The target is LIM and calponin homology domains-containing protein 1-like, from Clupeocephala; the sequence shown may be only one domain of it.

Target sequence: MASPGDDSASNAQLDQAESADASPEPAFQEAQKWIEAVTGRSFGDKDFRSGLENGILLCELLSSIKPGLVKKINRLPAPIAGLDNLTMFLRGCEELGLKGSQLFDPGDLQDTSIRANLTYVCACVWANRQKQEEEKEVSAKEATFLF

Starting binder sequence: SDEEKEDFLEFVREILEALATSSSSSIRAAAVEILLAVIKRGAKKFPKSEEKRKELEKDAKKITRMAENKMKKGKKFSEDDAELVEKFAKRLVQ

Computed backbone of the complex, before any changes:
Amino acid sequence: MASPGDDSASNAQLDQAESADASPEPAFQEAQKWIEAVTGRSFGDKDFRSGLENGILLCELLSSIKPGLVKKINRLPAPIAGLDNLTMFLRGCEELGLKGSQLFDPGDLQDTSIRANLTYVCACVWANRQKQEEEKEVSAKEATFLF
Amino acid sequence: SDEEKEDFLEFVREILEALATSSSSSIRAAAVEILLAVIKRGAKKFPKSEEKRKELEKDAKKITRMAENKMKKGKKFSEDDAELVEKFAKRLVQ
Repeated sequence: MASPGDDSASNAQLDQAESADASPEPAFQEAQKWIEAVTGRSFGDKDFRSGLENGILLCELLSSIKPGLVKKINRLPAPIAGLDNLTMFLRGCEELGLKGSQLFDPGDLQDTSIRANLTYVCACVWANRQKQEEEKEVSAKEATFLF
Repeated sequence: SDEEKEDFLEFVREILEALATSSSSSIRAAAVEILLAVIKRGAKKFPKSEEKRKELEKDAKKITRMAENKMKKGKKFSEDDAELVEKFAKRLVQ
């Protein structure tokens, strides 16, 4: 297996695999794993871009973090539906308190020119993970207060 | 705009903090990749002249290339690397 050349090459003795790590980028893997865990949905056979480009999973992510944050997810297959969802997702992120450096532009998912654009999406997902952890702590304190 | 600079530095610090405290190598690798992307975006956004932007983007590329070469060789992003990145982030917003 090509990636196990790296786990076997952690031992640096295997010359059959290239020294370059051919495995998926860790940022994509961590973002995808967390999105799946929080939403209960799977990317299936889609890659990071194709799984997120229609904005549905991202909007479901926000709904899972804070119910009511996203009102109406557009599930039509048209490209404009994806843009509507991404716009709504980014607005919801701002309502959670994310700032400009933590956000991405819809083109970061829809432009195929460079991988750095997809990593801005990962940064946004990372920031939302932090907000989920903060929201859980606040909710625990509120439950304690009410009791 | 001063608020944006402070928010940027805080986000950089949050990522660096997660990098320093996480026991998961995959989370640390993800944090490095995200950190470098955030720095690259900052280098495009905060410089006030195109000449300064080009200079700082060039420096951001050097930092990115160094970090990518380390990851390619299986080396960890060190505490010295984190200090370099944080100091560069501060320079971006000055």

The structures and the effects of every change described here are computed from models of the interface; none has been measured in an experiment.

Problem: The first step makes two changes to the starting binder, which serves as the current lead. Val38→Tyr is in helix 2, where valine makes only light contact with the target's Ala123. Lys72→Asn is in helix 3, where lysine has no lasting contact with the target. Does a large aromatic side chain at 38 find a use here?

Solution: The double change is a much poorer predicted binder, so the starting design remains the current lead. The model no longer settles on a reliable arrangement of the two proteins, which leaves no new contacts to read. One possible reason is size: tyrosine is far bulkier than valine and may not fit beside Ala123.

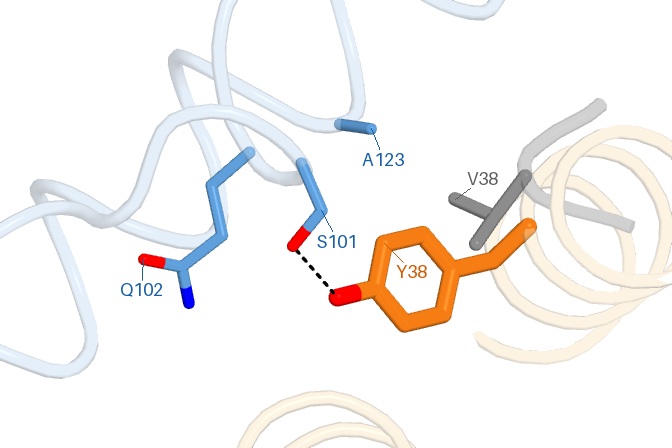
Val38→Tyr on the binder, with the old side chain in gray, the new one in orange and the target's Ser101, Gln102 and Ala123 in blue. Each close-up shows one of several predicted models, with close polar atoms joined by dashes; the discussion ignores those that don't recur across predictions.

Problem: Now Asp7→Leu, in helix 1, replaces an acid that rests against the target's Lys99. Ile27→Ala, in helix 2, shortens a greasy side chain that lies on the target's Trp126. Can the binder do without the charge and the bulk?

Solution: Predicted affinity decreases sharply, and the current lead is unchanged. Again no dependable arrangement emerges. Leucine cannot offer Lys99 an opposite charge, which probably contributes, though the two changes are not separated.

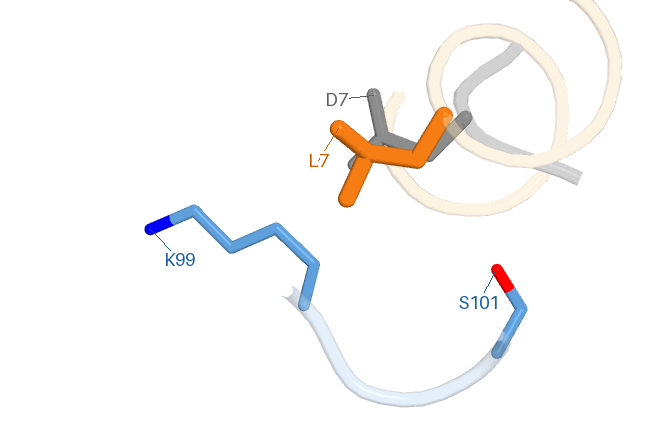
Asp7→Leu on the binder, near the target's Lys99 and Ser101.

Problem: This step makes four changes. In helix 1, Phe11→His replaces a ring that touches the target's Ser101, Gln102, Ala123 and Ala127, and Glu14→Asn replaces a side chain that just reaches Gln102. In helix 2, Ala31→Gly removes a methyl group resting on Trp126, and Ile34→Val trims a side chain that meets Cys122, Ala123 and Trp126. How much does this greasy patch tolerate?

Solution: The variant comes out far behind in the prediction, and the current lead stays in place. The partners have no trustworthy placement to inspect. Three of the four changes reduce nonpolar surface, which likely weakens the grip on this part of the target, but no single one can be blamed.

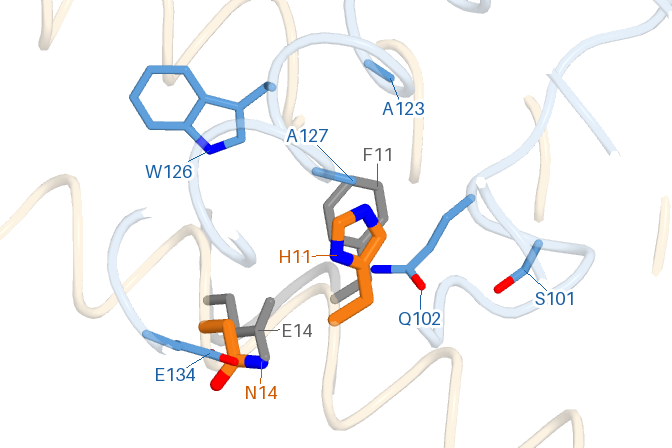
Phe11→His and Glu14→Asn on the binder, with the target's Ser101, Gln102, Ala123, Trp126, Ala127 and Glu134.

Problem: Phe8→His, in helix 1, changes a ring that touches the target's Ser101. Ala30→Leu, in helix 2, enlarges a small residue set against the target's Pro26, Ala27 and Glu30. Is there room for more side chain at 30?

Solution: The pair is expected to reduce affinity by a large margin, so the current lead does not move. The modelled complex is too uncertain to yield contacts. Leucine is much larger than alanine and may crowd the neighboring target residues.

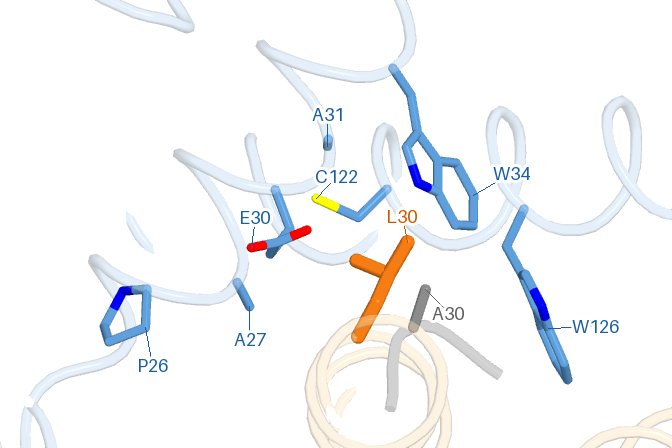
Ala30→Leu on the binder, with the target's Pro26, Ala27, Glu30, Ala31, Trp34, Cys122 and Trp126.

Problem: Four changes fall along helix 2. Ala30→Lys sits against the target's Pro26, Ala27 and Glu30, and Ala37→Met against Thr119 and Tyr120. Lys40→Arg is at a position without a lasting target contact. Arg41→Gln replaces a side chain that hydrogen-bonds to the backbone of the target's Leu103 and touches Tyr120. Does this longer, reshuffled set of side chains suit the surface?

Solution: It is a far poorer predicted binder, and the starting design is still the current lead. No firm interface forms in the model. Two alanines at the contact surface become much longer residues, so crowding is a reasonable suspicion; the loss of charge at 41 may matter as well.

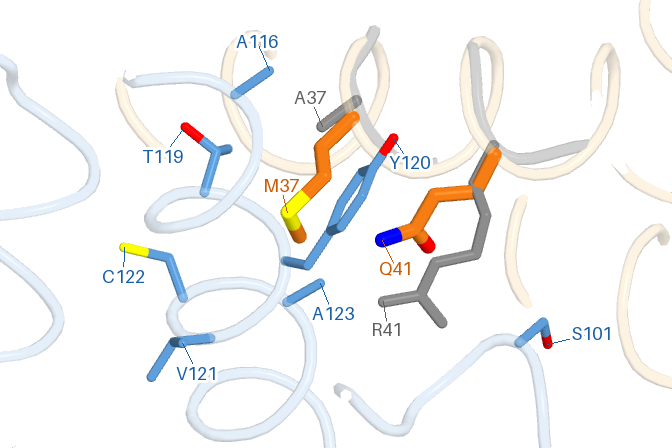
Arg41→Gln and Ala37→Met, with the variant laid onto the earlier design's pose, near the target's Ser101, Ala116, Thr119, Tyr120, Val121, Cys122 and Ala123.

Problem: Ala18→Arg, in helix 1, lengthens a small residue that touches the target's Trp126. Glu33→Val, in helix 2, removes an acid that lies near the target's Glu25, a like charge, but also touches Glu25, Pro26 and Ala27 and hydrogen-bonds to the backbone of Ala27. Is that hydrogen bond worth the acid?

Solution: The double change is a better predicted binder and becomes the current lead. Arg18 keeps Trp126 and adds a salt bridge with the target's Glu133, while Val33 touches Pro24 and Ala27. Phe11 now reaches Trp126, though Phe8 loses Ser101 and Ala30 loses Pro26. Relief from the repulsion near Glu25 and the new salt bridge could both help; this step cannot divide the credit.

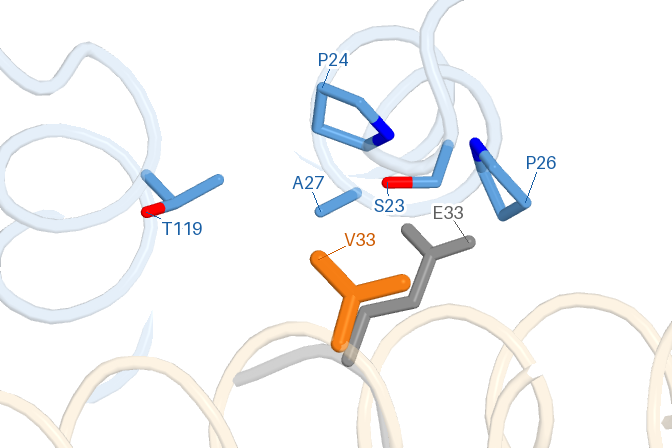
Glu33→Val, with the old binder laid onto the new pose, near the target's Ser23, Pro24, Pro26, Ala27 and Thr119.

Problem: Arg18→Ala, in helix 1, takes away the side chain that touches Trp126 and pairs with Glu133. Glu68→Leu, in helix 3, changes a residue with no lasting target contact. What is the arginine worth?

Solution: The variant is predicted to bind about as well as before, so it is not adopted. Ala18 still touches the target's Trp126 but has no salt bridge, and Leu68 gains contact with the target's Ala22. That small nonpolar contact may offset the lost charge pair, though the two effects are not isolated.

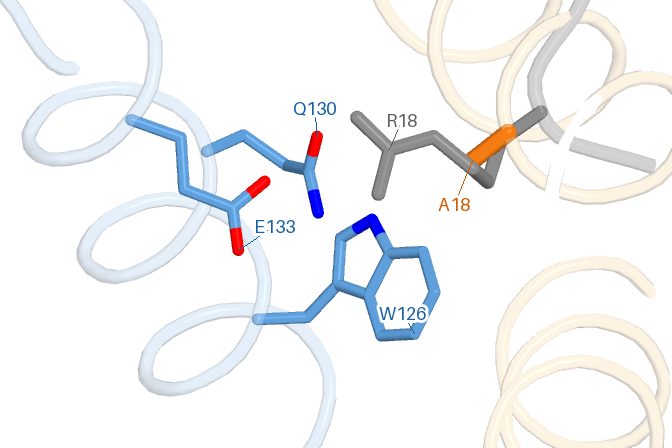
Arg18→Ala on the binder, with the target's Trp126, Gln130 and Glu133.

Problem: Four changes come together. Arg18→Gly removes the same side chain from helix 1. In helix 2, Ile27→Trp enlarges a residue touching the target's Glu30 and Trp126, Arg41→Ser shortens the one bonded to the backbone of Leu103 and touching Tyr120, and Lys44→Met alters a slight contact with Tyr120. Can a big ring at 27 make up for what is trimmed elsewhere?

Solution: Predicted affinity drops by a large amount, and the current lead is kept. No clear docking arrangement survives. Serine is much shorter than arginine and uncharged, so position 41 probably loses its reach, but the other three changes may share the cost.

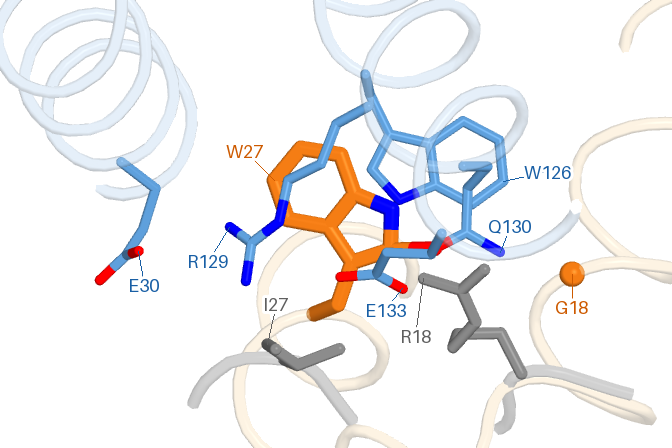
Ile27→Trp and Arg18→Gly on the binder, with the target's Glu30, Trp126, Arg129, Gln130 and Glu133.

Problem: In helix 1, Asp7→Glu lengthens the acid beside Lys99, Phe11→Arg replaces the ring that touches Gln102, Ala123, Trp126 and Ala127, and Ile15→Leu reshapes a side chain lightly touching Trp126. In helix 2, Ile27→Val trims the contact with Glu30 and Trp126. Three of these are mild swaps; how does the whole set fare?

Solution: It falls far behind in the prediction, leaving the current lead as it was. The model offers no stable interface to examine. Arginine places a charge where phenylalanine met mostly nonpolar target residues, a likely but unproven source of the loss.

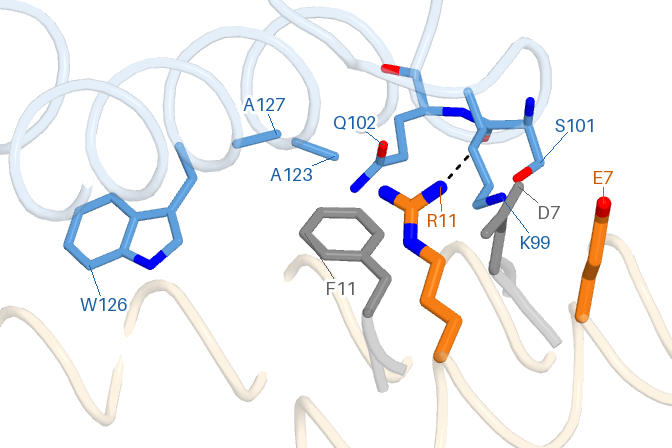
Phe11→Arg and Asp7→Glu on the binder, with the target's Lys99, Ser101, Gln102, Ala123, Trp126 and Ala127.

Problem: Ala37→Pro and Arg41→Glu are both in helix 2, the first touching the target's Thr119 and Tyr120, the second hydrogen-bonding to the backbone of Leu103 and touching Tyr120. Glu68→Gly is in helix 3, away from any steady contact. What do a proline and a reversed charge do to this helix?

Solution: They are expected to hurt binding badly, and the current lead holds. The modelled partners have no reliable placement. Proline generally disrupts a helix when placed inside it, so helix 2 may be distorted; the charge reversal could add to the damage.

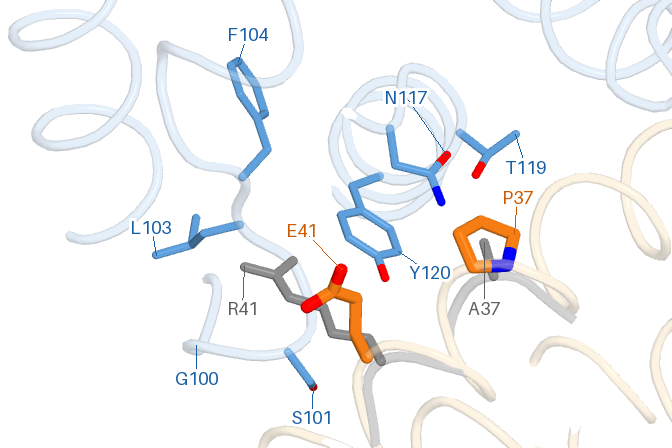
Arg41→Glu and Ala37→Pro, with the variant laid onto the earlier design's pose, near the target's Gly100, Ser101, Leu103, Phe104, Asn117, Thr119 and Tyr120.

Problem: Ile15→Tyr, in helix 1, starts from a light contact with the target's Trp126. Ala37→Phe, in helix 2, starts from contacts with Thr119 and Tyr120, and Lys45→Ser, in the same helix, from a faint one with Gly100. Would extra aromatic rings enrich this interface?

Solution: The variant is a markedly poorer predicted binder, so nothing is carried forward. Its position on the target cannot be pinned down. Phenylalanine is far larger than alanine and may not fit at 37, although the step does not test it alone.

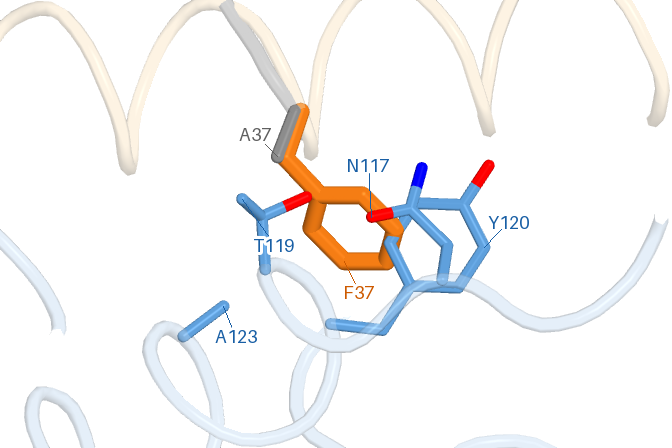
Ala37→Phe, with the variant laid onto the earlier design's pose, near the target's Asn117, Thr119, Tyr120 and Ala123.

Problem: Phe11→Met, in helix 1, keeps a nonpolar side chain against the target's Gln102, Ala123, Trp126 and Ala127 but gives up the ring. Ala31→Leu, in helix 2, enlarges a small residue touching Trp126. Is greasiness alone enough?

Solution: Predicted affinity decreases greatly, and the current lead remains. No dependable contacts can be listed for the variant. Methionine lacks the aromatic ring that phenylalanine presents to Trp126, which may be part of the answer, with leucine at 31 an equally open suspect.

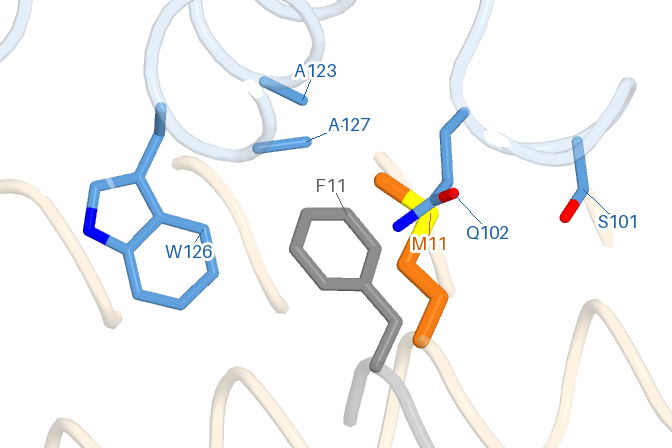
Phe11→Met on the binder, with the target's Ser101, Gln102, Ala123, Trp126 and Ala127.

Problem: Ala20→Lys in helix 1, Ser24→Asp in the following loop and Glu51→Lys in helix 3 all sit away from steady target contacts. Val38→Gln, in helix 2, replaces the valine that lightly touches Ala123. Does a polar side chain at 38 find a partner?

Solution: This set comes out ahead in the prediction and becomes the current lead. Gln38 hydrogen-bonds to the target's Ser101, including its backbone. Elsewhere, Asp7 gains a salt bridge with Lys99, Val33 touches Thr119, and Arg41 adds a hydrogen bond to the backbone of Ser101. Glutamine can form hydrogen bonds that valine's side chain cannot, a plausible source of the gain, but the other three changes are not ruled out.

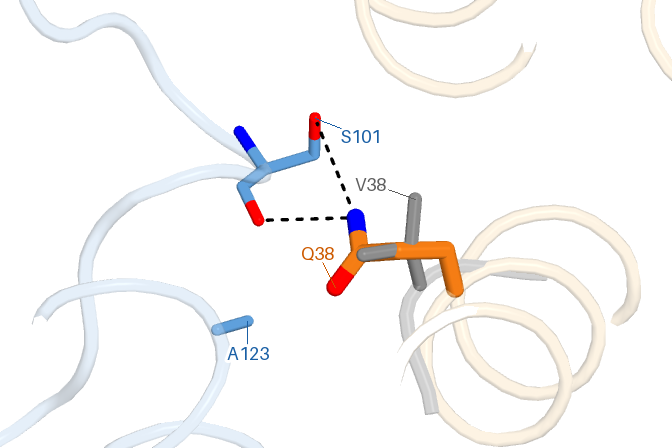
Val38→Gln on the binder, with the target's Ser101 and Ala123.

Problem: Arg18→Glu reverses a charge in helix 1. The arginine touches Trp126 and pairs with the target's Glu133, yet it also lies near Arg129, a like charge. Lys44→Arg, in helix 2, keeps its charge beside Tyr120. Which sign suits position 18?

Solution: Neither is clearly favored: predicted affinity is essentially level, and the current lead is retained. Glu18 still touches Trp126 but forms no salt bridge, and Arg44 keeps the slight contact with Tyr120. Losing the pair with Glu133 may be balanced by removing the repulsion near Arg129.

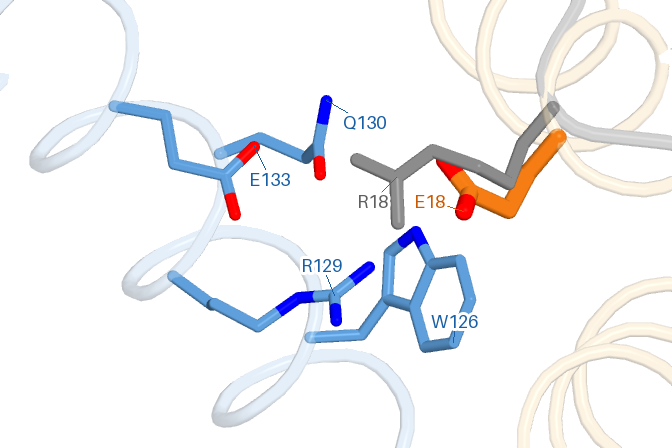
Arg18→Glu on the binder, with the target's Trp126, Arg129, Gln130 and Glu133.

Problem: Asp7→Gln, in helix 1, removes the charge that pairs with Lys99. In helix 2, Ile27→Glu replaces a greasy contact with Trp126, and Ala37→Asn replaces a small one with Tyr120. Can new polar contacts repay the loss?

Solution: They do not in the prediction, where the variant is a far poorer binder; the current lead stands. Gln7 still touches Lys99 without the salt bridge. Glu27 keeps Trp126 and pairs with the target's Arg129, while Asn37 hydrogen-bonds to Thr119 and touches Tyr120. Elsewhere, Ser26 loses its hydrogen bond to Glu30, Val33 loses Thr119 and Glu68 loses Asp21. The missing charge at 7 may count, but these contacts do not fully explain so large a drop.

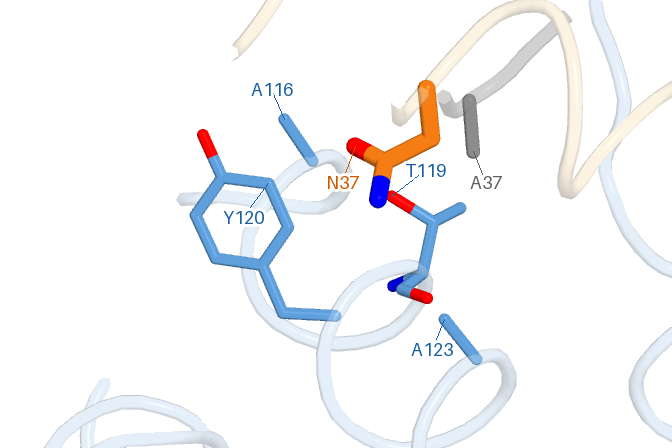
Ala37→Asn on the binder, with the target's Ala116, Thr119, Tyr120 and Ala123.

Problem: Ile27→Glu returns in new company. Glu14→Leu, in helix 1, replaces an acid that only grazes the target's Gln130, and Pro47→Ala lies in a loop away from the target. Position 27 again starts from isoleucine on Trp126. Does the company matter?

Solution: Here the combination is a better predicted binder and becomes the current lead. Leu14 touches Trp126 and Gln130, and Ile15 now meets Trp126 too. Glu27 pairs with the target's Arg129, despite lying near Glu30, a like charge. Ala31 loses Trp126 and Val33 loses Thr119. Added nonpolar contact with Trp126 and the salt bridge are both likely contributors, with no way to rank them.

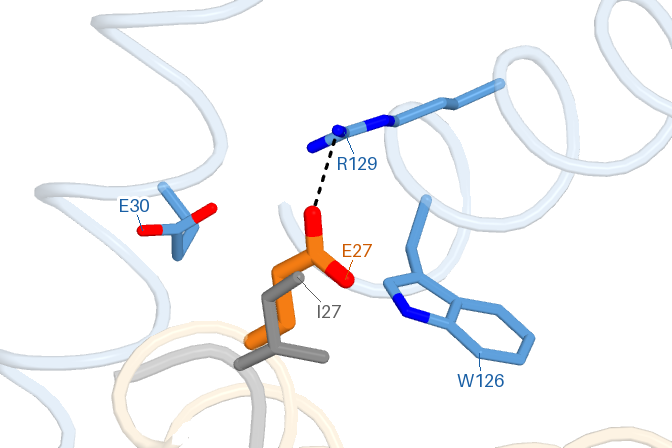
Ile27→Glu on the binder, with the target's Glu30, Trp126 and Arg129.

Problem: Leu14→Ile and Arg18→Ile, in helix 1, alter two side chains that touch the target's Trp126 and Gln130; Arg18 also hydrogen-bonds to Gln130. Arg41→Leu, in helix 2, replaces a side chain bonded to the backbones of Ser101 and Leu103 and touching Ser101 and Tyr120. Can greasy residues do the work of two arginines?

Solution: The prediction says no, by a wide margin, and the current lead is kept. Ile14 and Ile18 touch Trp126 but not Gln130. Leu41 keeps Ser101 and Tyr120 without the hydrogen bonds, which its nonpolar side chain cannot form, a probable part of the loss. Ser26's bond to Glu30 and Ile34's contact with Cys122 also disappear.

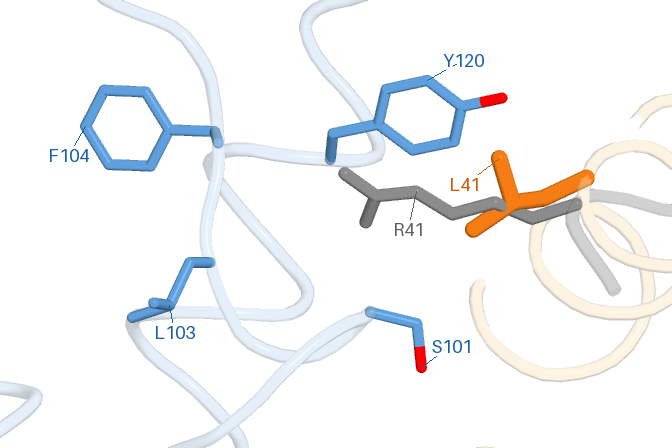
Arg41→Leu on the binder, with the target's Ser101, Leu103, Phe104 and Tyr120.

Problem: In helix 2, Ala30→Val enlarges a residue touching the target's Ala27 and Glu30, and Ala31→Lys extends one that grazes Trp126. In helix 3, Glu68→Asn replaces an acid near Asp21, a like charge; that acid also touches Asp21 and Ala22 and hydrogen-bonds to the backbone of Ala22. Does easing the repulsion pay?

Solution: The set is expected to reduce affinity strongly, so the current lead is unchanged. Val30 keeps its contacts and Lys31 touches Trp126 more fully, but Asn68 only brushes Asp21. Asp7 gains a backbone hydrogen bond to Ser101 and Ala37 touches Thr119, while Ala29 loses Pro26, Ile34 loses Cys122 and Gln38 loses a hydrogen bond to Ser101. Those losses may contribute, yet the contacts alone do not account for the size of the fall.

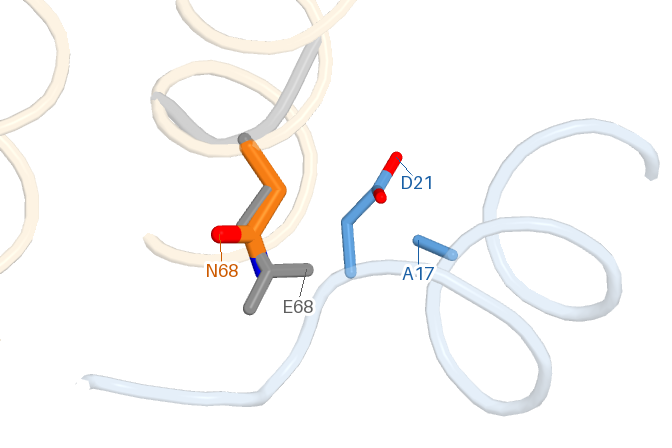
Glu68→Asn, with the old binder laid onto the new pose, near the target's Ala17 and Asp21.

The best design overall is therefore the lead set by the step with Glu14→Leu, Ile27→Glu and Pro47→Ala, built on the two earlier improvements. It is a far better predicted binder than the starting design.

Final binder sequence: SDEEKEDFLEFVRLILERLKTSSDSSERAAAVVILLAQIKRGAKKFAKSEKKRKELEKDAKKITRMAENKMKKGKKFSEDDAELVEKFAKRLVQ

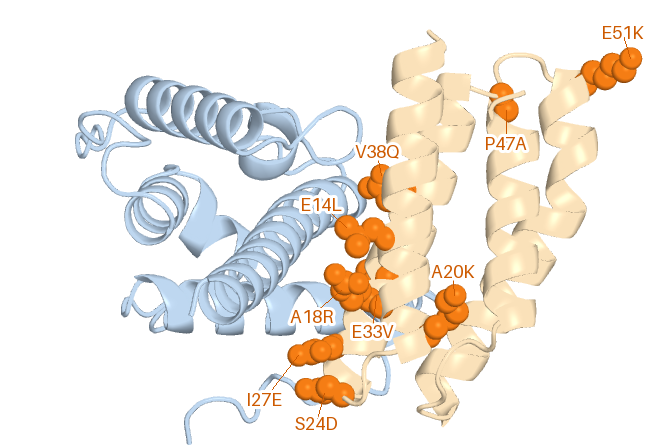
The whole final complex, with the target in pale blue, the binder in pale orange and the side chains that differ from the start as orange spheres.

What this target seems to want is a greasy center with well-placed polar contacts around it. The predictions favor phenylalanine at binder position 11, facing the target's Ala123, Trp126 and Ala127: histidine, arginine and methionine all appear in sets that fall far behind. Leucine at 14 and isoleucine at 15 and 34 extend this nonpolar surface.

Positions 30, 31 and 37 favor alanine. Every larger replacement tried there belongs to a losing set, as does glycine at 31, so filling these spots is best avoided. At 33, valine is favored over glutamate, which sits near the target's acidic Glu25.

Around that center, arginine at 41 reaches the backbones of Ser101 and Leu103, and none of its four replacements is in a successful set. Glutamine at 38 suits Ser101, and aspartate at 7 suits Lys99. Position 18 is more forgiving: arginine, alanine and glutamate come out about level, though glycine and isoleucine appear in losing sets. Glutamate at 27 can pair with Arg129, but it appears in both a winning and a losing set, so its value depends on its company or remains unsettled.

Every step combines changes, so these are preferences to test one at a time, not settled rules.